Client: Which surface of the target does the binder cover?

Consultant: The target is the UPF0250 protein CMP96_02780, from Gammaproteobacteria. The 90-residue minibinder covers one side of a helix, the neighbouring strands and nearby loops. All structures here are computed, as is every verdict on whether a swap strengthens, weakens or preserves binding.

Client: Here are the sequences.

Target: MQQPPTIEFPCEYPIKVIGIASTEFRQSVVRILKSFDERLSDQAIAVQPSAKGNYESIKVTLTATSESMLVKLFAELKTLPDLKMVL

Starting binder: DDDDDDVVFTESEKKILKPLKDNADELKSEESFSKEVKKLADKVFRQRIRLRSYLNSKDKEKRKKFYKKIEKYADELMDALDKEADAKKQ

The two are predicted to dock like this:
Amino acid sequence: MQQPPTIEFPCEYPIKVIGIASTEFRQSVVRILKSFDERLSDQAIAVQPSAKGNYESIKVTLTATSESMLVKLFAELKTLPDLKMVL
Amino acid sequence: DDDDDDVVFTESEKKILKPLKDNADELKSEESFSKEVKKLADKVFRQRIRLRSYLNSKDKEKRKKFYKKIEKYADELMDALDKEADAKKQ
């Protein structure tokens, strides 16, 4: 029986972040994302507000280079007070 | 409907999942959110787990199907959060 599937690095890792719609929240998320992937441009980051504008999602696909990169990334995002969900 | 609930996690995947699980648990503990929001948060987290099994998959169609499921549930979660925030004006 083979081992369960694992993530092979490097890989393209889709990330979506949902939180309270604010400029500060979005800027904090973008800053964190760019600190982990130096090749990210603003064009690669998609922001979509909710229908009533209370929340927004921030979507990006990063080049994940290691397990520890993902662990650190998710830990930093979790510290944001306006964050509701990281995917 | 595909159902691949029997995926076993590596130790690496458990470490990555812990911050995401803690995030979902924090959302579930918030009294101001409905049971529907909490249920959707759980669904999104579970679908994220399934996607990990297919990030490097040769089966591109199955990977695409899991991406679509995650997007669907994430949109539903954001819609539910949004609607409930609006309803709490009073």

Is the S12N/L77E/L81K variant a stronger binder?

Consultant: No, it's predicted to be weaker, so the start remains the current lead. Binder position 12 loses its hydrogen bond to target Glu67. In the third helix, Glu77 only grazes target Met85, which Leu77 rests against, while Lys81 still meets target Tyr55. Charges may suit these greasy neighbours poorly, but no swap is isolated.

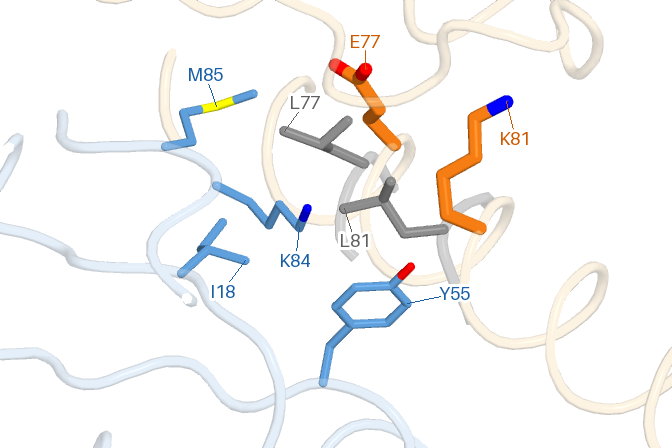
L81K and L77E near target Tyr55 and Met85, with old side chains gray, new ones orange and target residues blue. The close-ups each come from a single predicted structure, whose polar contacts are dashed; a bond that most other predictions lack is treated as absent in the text.

Client: Is E26P/R48L/E71R expected to keep, gain or lose binding?

Consultant: Likely to lose it. Binder Pro26 gives up the salt bridge to target Lys78, and Arg71 those to target Lys16 and Lys59, which would repel its positive charge. Binder Leu48 still touches target Leu87 but lacks the arginine's hydrogen bond to Tyr13. Any of these could contribute.

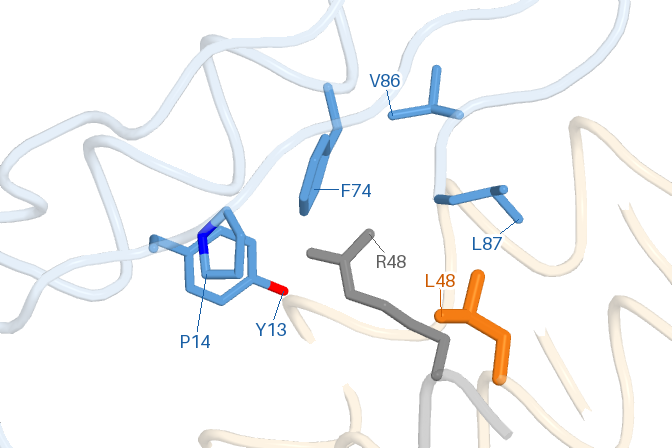
R48L with target Tyr13, Pro14 and Leu87.

Client: Is L20V/F45Y/L81H harmful or helpful?

Consultant: Harmful, the prediction says. In the binder's first helix, Leu20 lies against target Phe74 and Val86, whereas the shorter valine meets Leu87 instead. Binder Tyr45 loses a faint contact with target Met85, and His81 stays on target Tyr55. A less well filled hydrophobic patch is one possible cause.

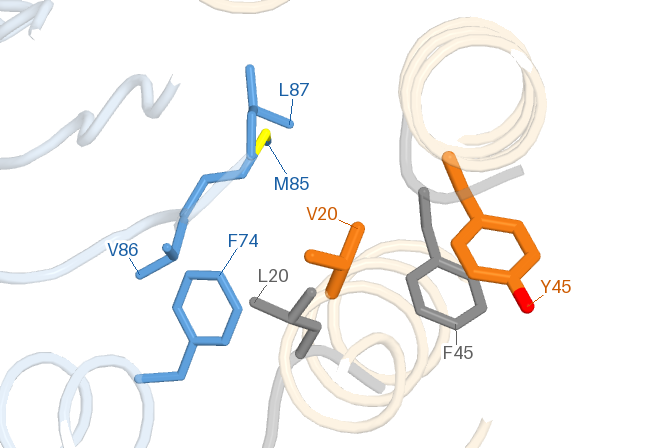
L20V and F45Y with target Phe74, Met85, Val86 and Leu87.

Client: Does A24L/Y67F/D82S bind more strongly?

Consultant: No, about as well in the model, so it isn't adopted. Binder Leu24 only brushes target Met85, and Phe67 keeps target Pro14. Binder Ser82 drops the aspartate's bonds to the backbone of target Ala51 and Lys52 but still hydrogen-bonds to Ser50 and Asn54, which may be enough.

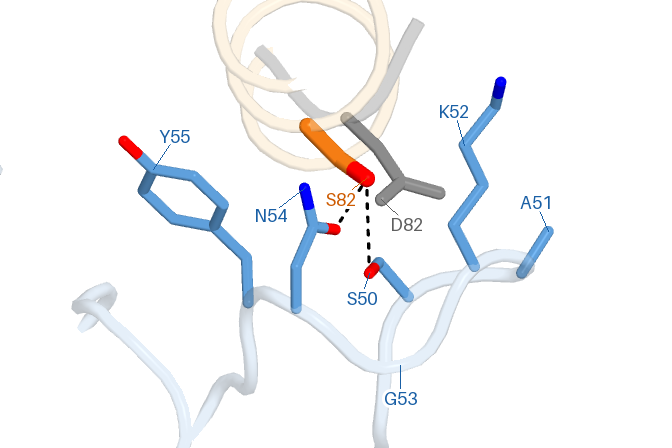
D82S with target Ser50 through Tyr55.

Client: Would N23F keep, gain or lose binding?

Consultant: Likely to gain, and it becomes the current lead. Binder Asn23 touches target Met85 and hydrogen-bonds to the backbone of Val86. Phenylalanine gives that up to nestle among target Phe74, Lys78, Leu83 and Val86. Burying a ring in this largely hydrophobic site probably outweighs the lost bond.

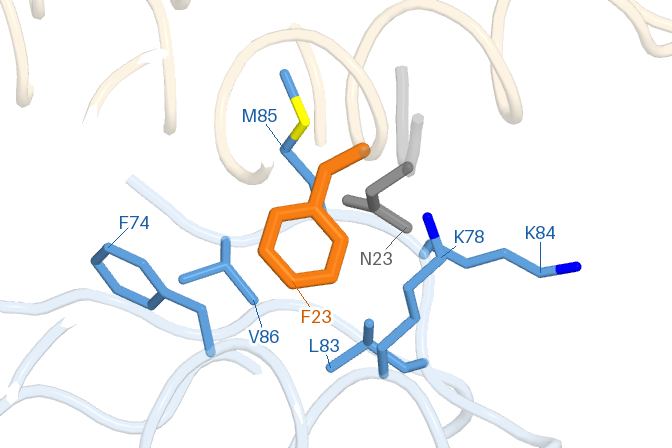
N23F with target Phe74, Lys78, Leu83 and Val86.

Client: Does E13D/R52L/D86E hurt or help?

Consultant: It's predicted to help, and all three swaps join N23F in the current lead. The contacts don't explain why. Binder Asp13 leaves target Ile7, and Leu52 only skims target Ile7 and Tyr13. Binder Glu86 keeps contact with target Lys52 and a hydrogen bond to Asn54, but loses the salt bridge to that lysine.

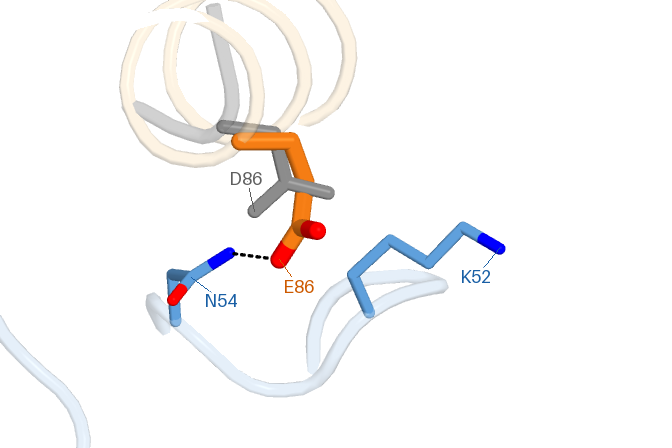
D86E with target Lys52 and Asn54.

Client: Is the D79E variant a stronger binder?

Consultant: No, its predicted binding is similar, and the current lead stays. Binder Asp79 has no lasting contact, while the longer glutamate reaches target Ser50 and hydrogen-bonds to the backbone of Ala51. That bond may do little more than replace one to water.

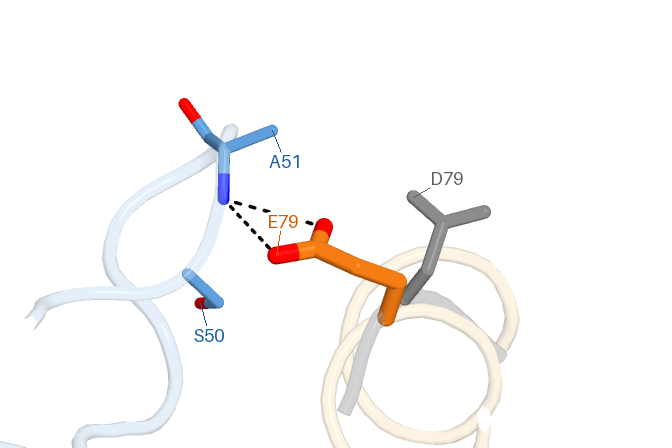
D79E with target Ser50 and Ala51.

Client: What is expected of S12A?

Consultant: Likely to keep binding, without displacing the current lead. There, binder Ser12 no longer holds target Glu67, and alanine just grazes it, so the hydroxyl seems dispensable.

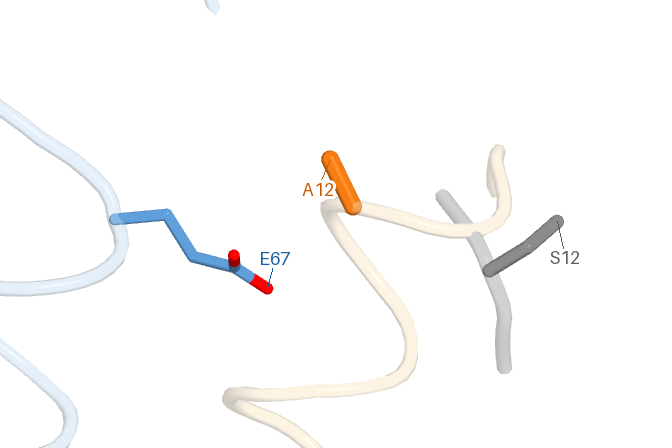
S12A near target Glu67, with the old binder laid onto the new pose.

Client: Is L81M harmful or helpful?

Consultant: Neither, by prediction, so leucine stays. Binder Met81 keeps the contact with target Tyr55 and adds Lys84. The two similarly sized hydrophobic side chains seem to serve equally.

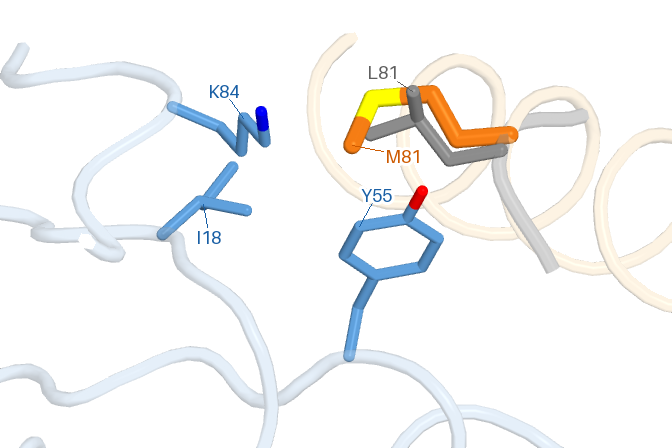
L81M with target Ile18, Tyr55 and Lys84.

Client: Does F9Y make a stronger binder?

Consultant: No, it's modelled to bind about as well and is left out. This binder loop residue trades a glancing contact with target Pro5 for one with Pro4, probably too peripheral to matter.

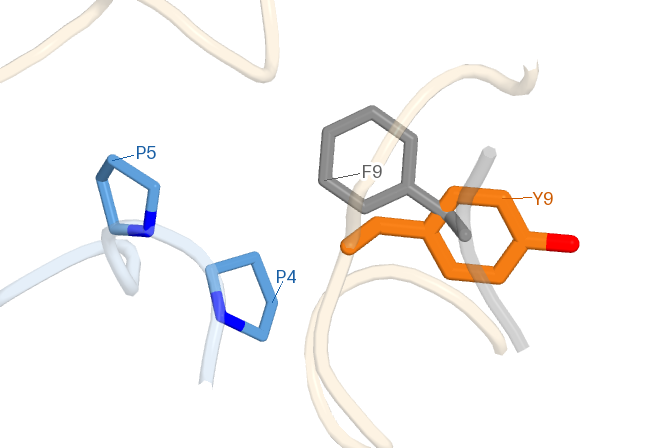
F9Y with target Pro4 and Pro5.

Client: Should L20K/F45L/E86Q keep, gain or lose binding?

Consultant: Likely to lose a great deal. Binder Leu20 now lies against target Phe74 and Leu87, and lysine abandons both. Binder Leu45 loses faint contacts, and Gln86 leaves target Lys52 while keeping Asn54. A charge in the hydrophobic patch is a plausible cause, though it isn't tested alone.

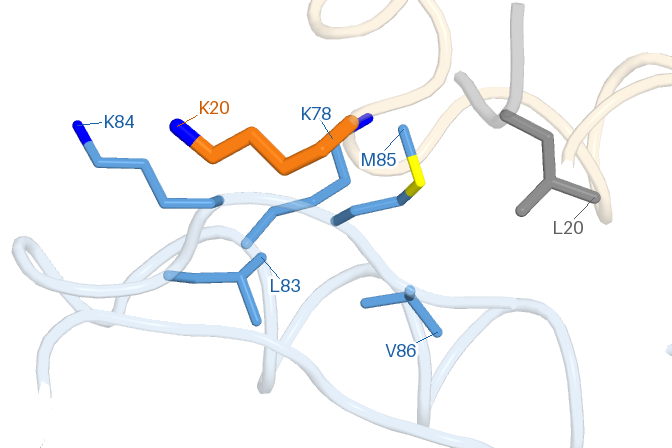
L20K near target Lys78 and Val86, with the old binder laid onto the new pose.

Client: Is P19E a help or a harm?

Consultant: Neither in the model, so it isn't kept. Binder Glu19 touches target Phe74 as proline does and forms a salt bridge with target Lys78, but binder Glu26 loses its own bridge to that lysine. The exchange seems to cancel out.

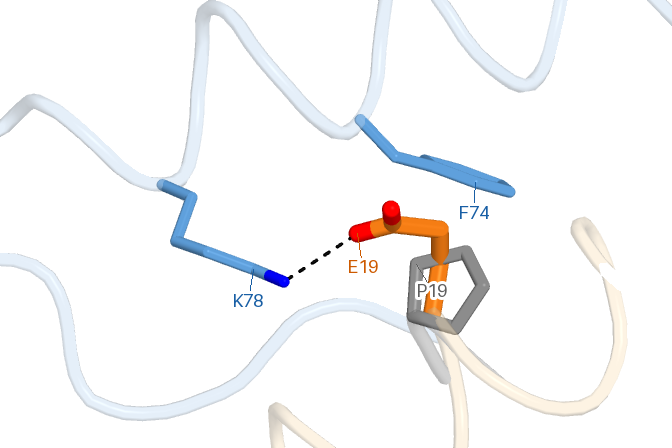
P19E with target Phe74 and Lys78.

Client: Is K14R/A74E/A85G a stronger binder?

Consultant: No, it's predicted to be much weaker. Binder Glu74 adds a salt bridge to target Lys16, which the alanine merely touches, yet binder Phe23 comes away from target Phe74. Binder Arg14 loses a faint contact with target Glu67, and Gly85 mostly releases target Asn54. Crowding at binder position 74 or a glycine-loosened helix could be responsible.

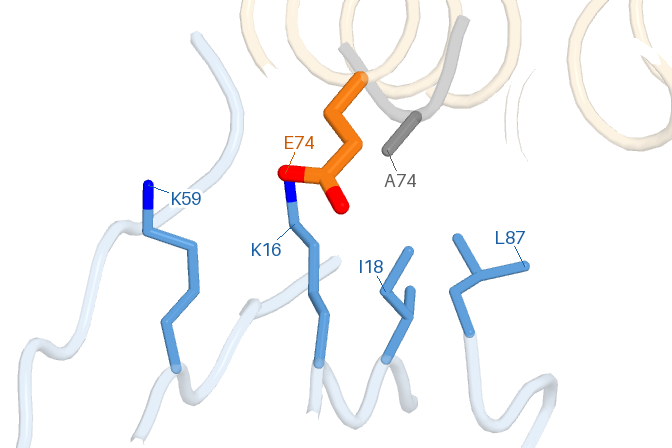
A74E with target Lys16, Ile18, Lys59 and Leu87.

Client: What is the expectation for L20P?

Consultant: Likely to lose binding heavily. Binder Pro20 keeps target Phe74 but not Leu87. Binder Phe23 also leaves target Phe74, and binder Asp22 loses its salt bridge to target Lys78. Proline lacks leucine's reach and a backbone amide hydrogen, so it probably both underfills the patch and distorts the helix.

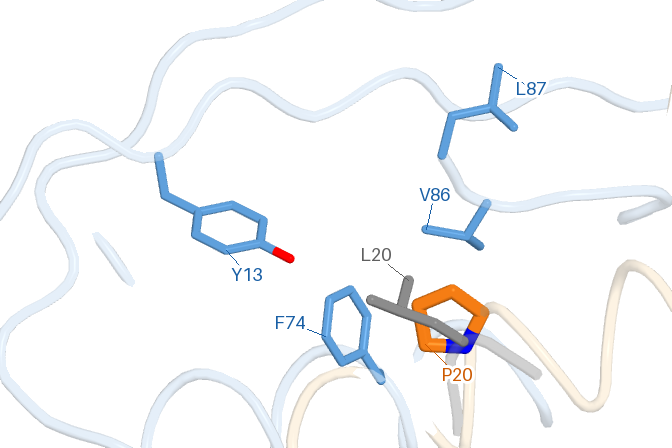
L20P with target Phe74, Val86 and Leu87.

Client: Is V8A harmful or helpful?

Consultant: Apparently neither, as computed, and valine stays. Binder Val8 only skims target Pro4, so alanine has little to lose.

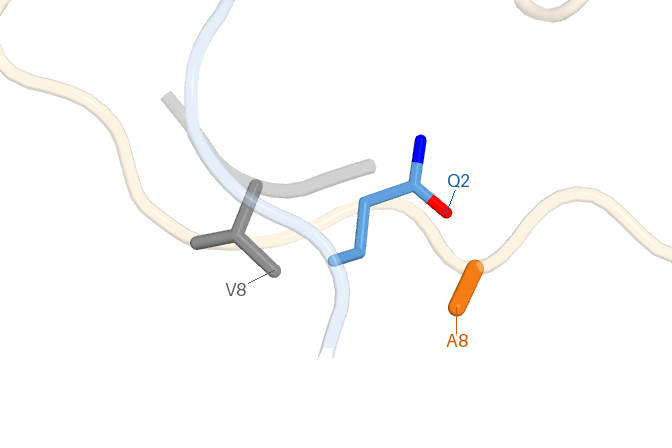
V8A near target Gln2, with the old binder laid onto the new pose.

Client: Does K14E/F23M/E86Y bind more tightly?

Consultant: No, the prediction is weaker. Binder Met23 retains target Lys78, Leu83 and Val86 but misses Phe74, suggesting that the ring matters. However, binder Tyr86 also loses the hydrogen bond to target Asn54, and Glu14 a slight contact with target Glu67.

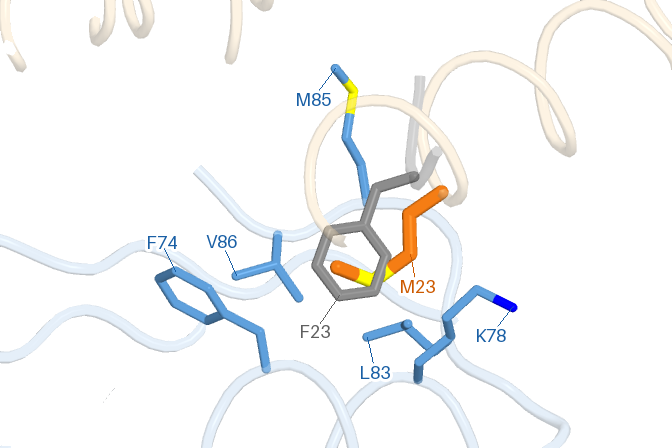
F23M with target Phe74, Lys78, Leu83 and Val86.

Client: Is F23G/E71V/L77I expected to keep, gain or lose binding?

Consultant: Likely to lose a lot, and the binder shifts on the target. Binder Gly23 vacates the ring's site, and Val71 cannot form salt bridges to target Lys16 and Lys59. Binder Ile77 gains contact with target Met85 and Leu87, which apparently cannot compensate.

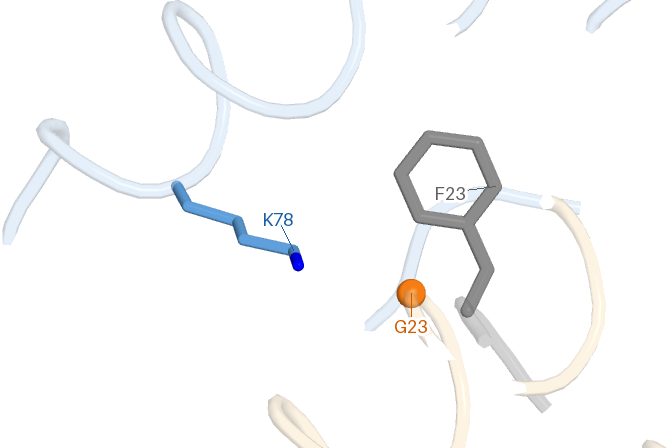
F23G near target Lys78, with the old binder laid onto the new pose.

Client: Does A74Q harm or help?

Consultant: It's predicted to do severe harm. Binder Gln74 adds a hydrogen bond to target Lys16, but binder Leu20, Asp22 and Ala24 lose target Leu87, Lys78 and Met85 respectively. As with glutamate here, a longer side chain accompanies a rearranged first helix, suggesting there is little room beyond alanine.

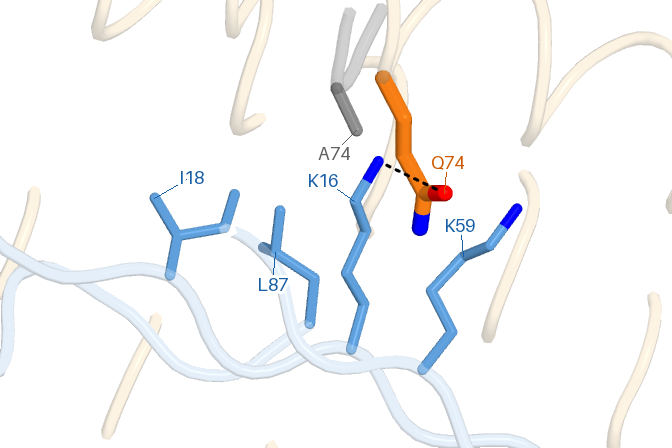
A74Q with target Lys16, Ile18, Lys59 and Leu87.

Client: Is E30V/R48M/D82L a stronger binder?

Consultant: No, it's predicted to be far weaker, and the model cannot place it reliably, so its contacts are unknown. It removes binder Glu30, which pairs with target Lys84; Arg48, which hydrogen-bonds to target Tyr13 and the backbone of Pro14; and Asp82, which grips the target from Ser50 to Asn54. The hydrophobic replacements cannot supply those side-chain bonds, but their effects can't be separated.

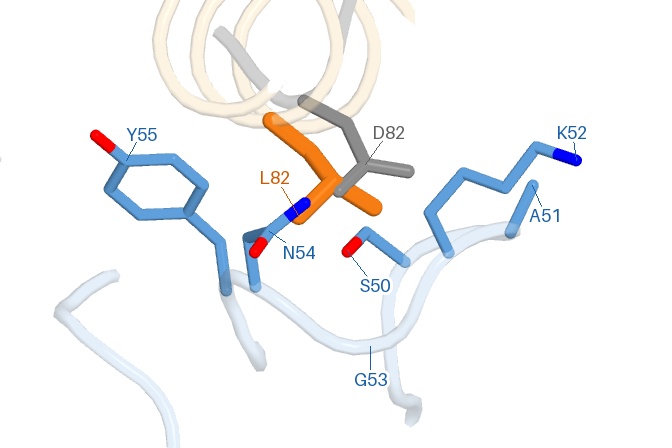
D82L with target Ser50 through Tyr55, the variant laid onto the earlier design's pose.

Client: Which design is best overall?

Consultant: The current lead, carrying E13D/N23F/R52L/D86E. It is predicted to bind far better than the start, with a confidently modelled interface.

Final binder: DDDDDDVVFTESDKKILKPLKDFADELKSEESFSKEVKKLADKVFRQRIRLLSYLNSKDKEKRKKFYKKIEKYADELMDALDKEAEAKKQ

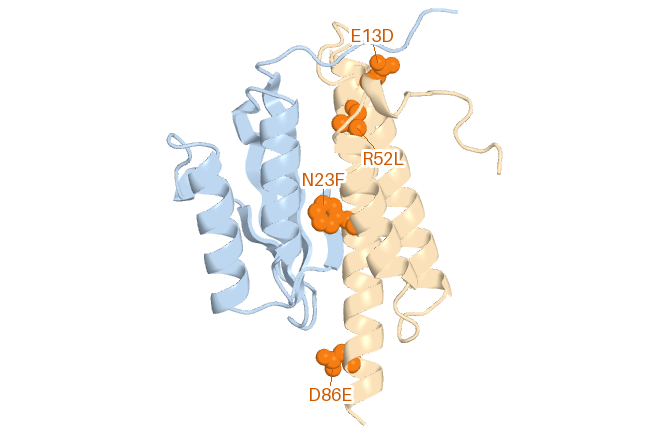
The whole final complex, with the target pale blue, the binder pale orange and side chains that differ from the start as orange spheres.

Client: So what does this target want from a binder?

Consultant: The predictions favor hydrophobic cover around target Phe74, Leu83, Val86 and Leu87, supplied by binder Leu20 and Phe23. They favor a small residue at binder position 74, while leucine or methionine at 81 suits target Tyr55.

With less certainty, since the evidence is mostly from combined swaps, they favor acids facing the target's lysines: binder Glu71 for Lys16 and Lys59, Asp22 and Glu26 for Lys78, and Glu30 for Lys84. The same goes for binder Arg48 against target Tyr13, and a short hydrogen-bonding side chain at binder position 82 for target Ser50 and Asn54.

They argue against proline at binder position 20 and glutamine at 74, and probably against charge at 20, a longer side chain of any kind at 74, or a smaller one at 23. Swaps at binder positions 8, 9, 12 and 79 change little, and an added hydrogen bond or salt bridge alone is no assurance of a predicted gain.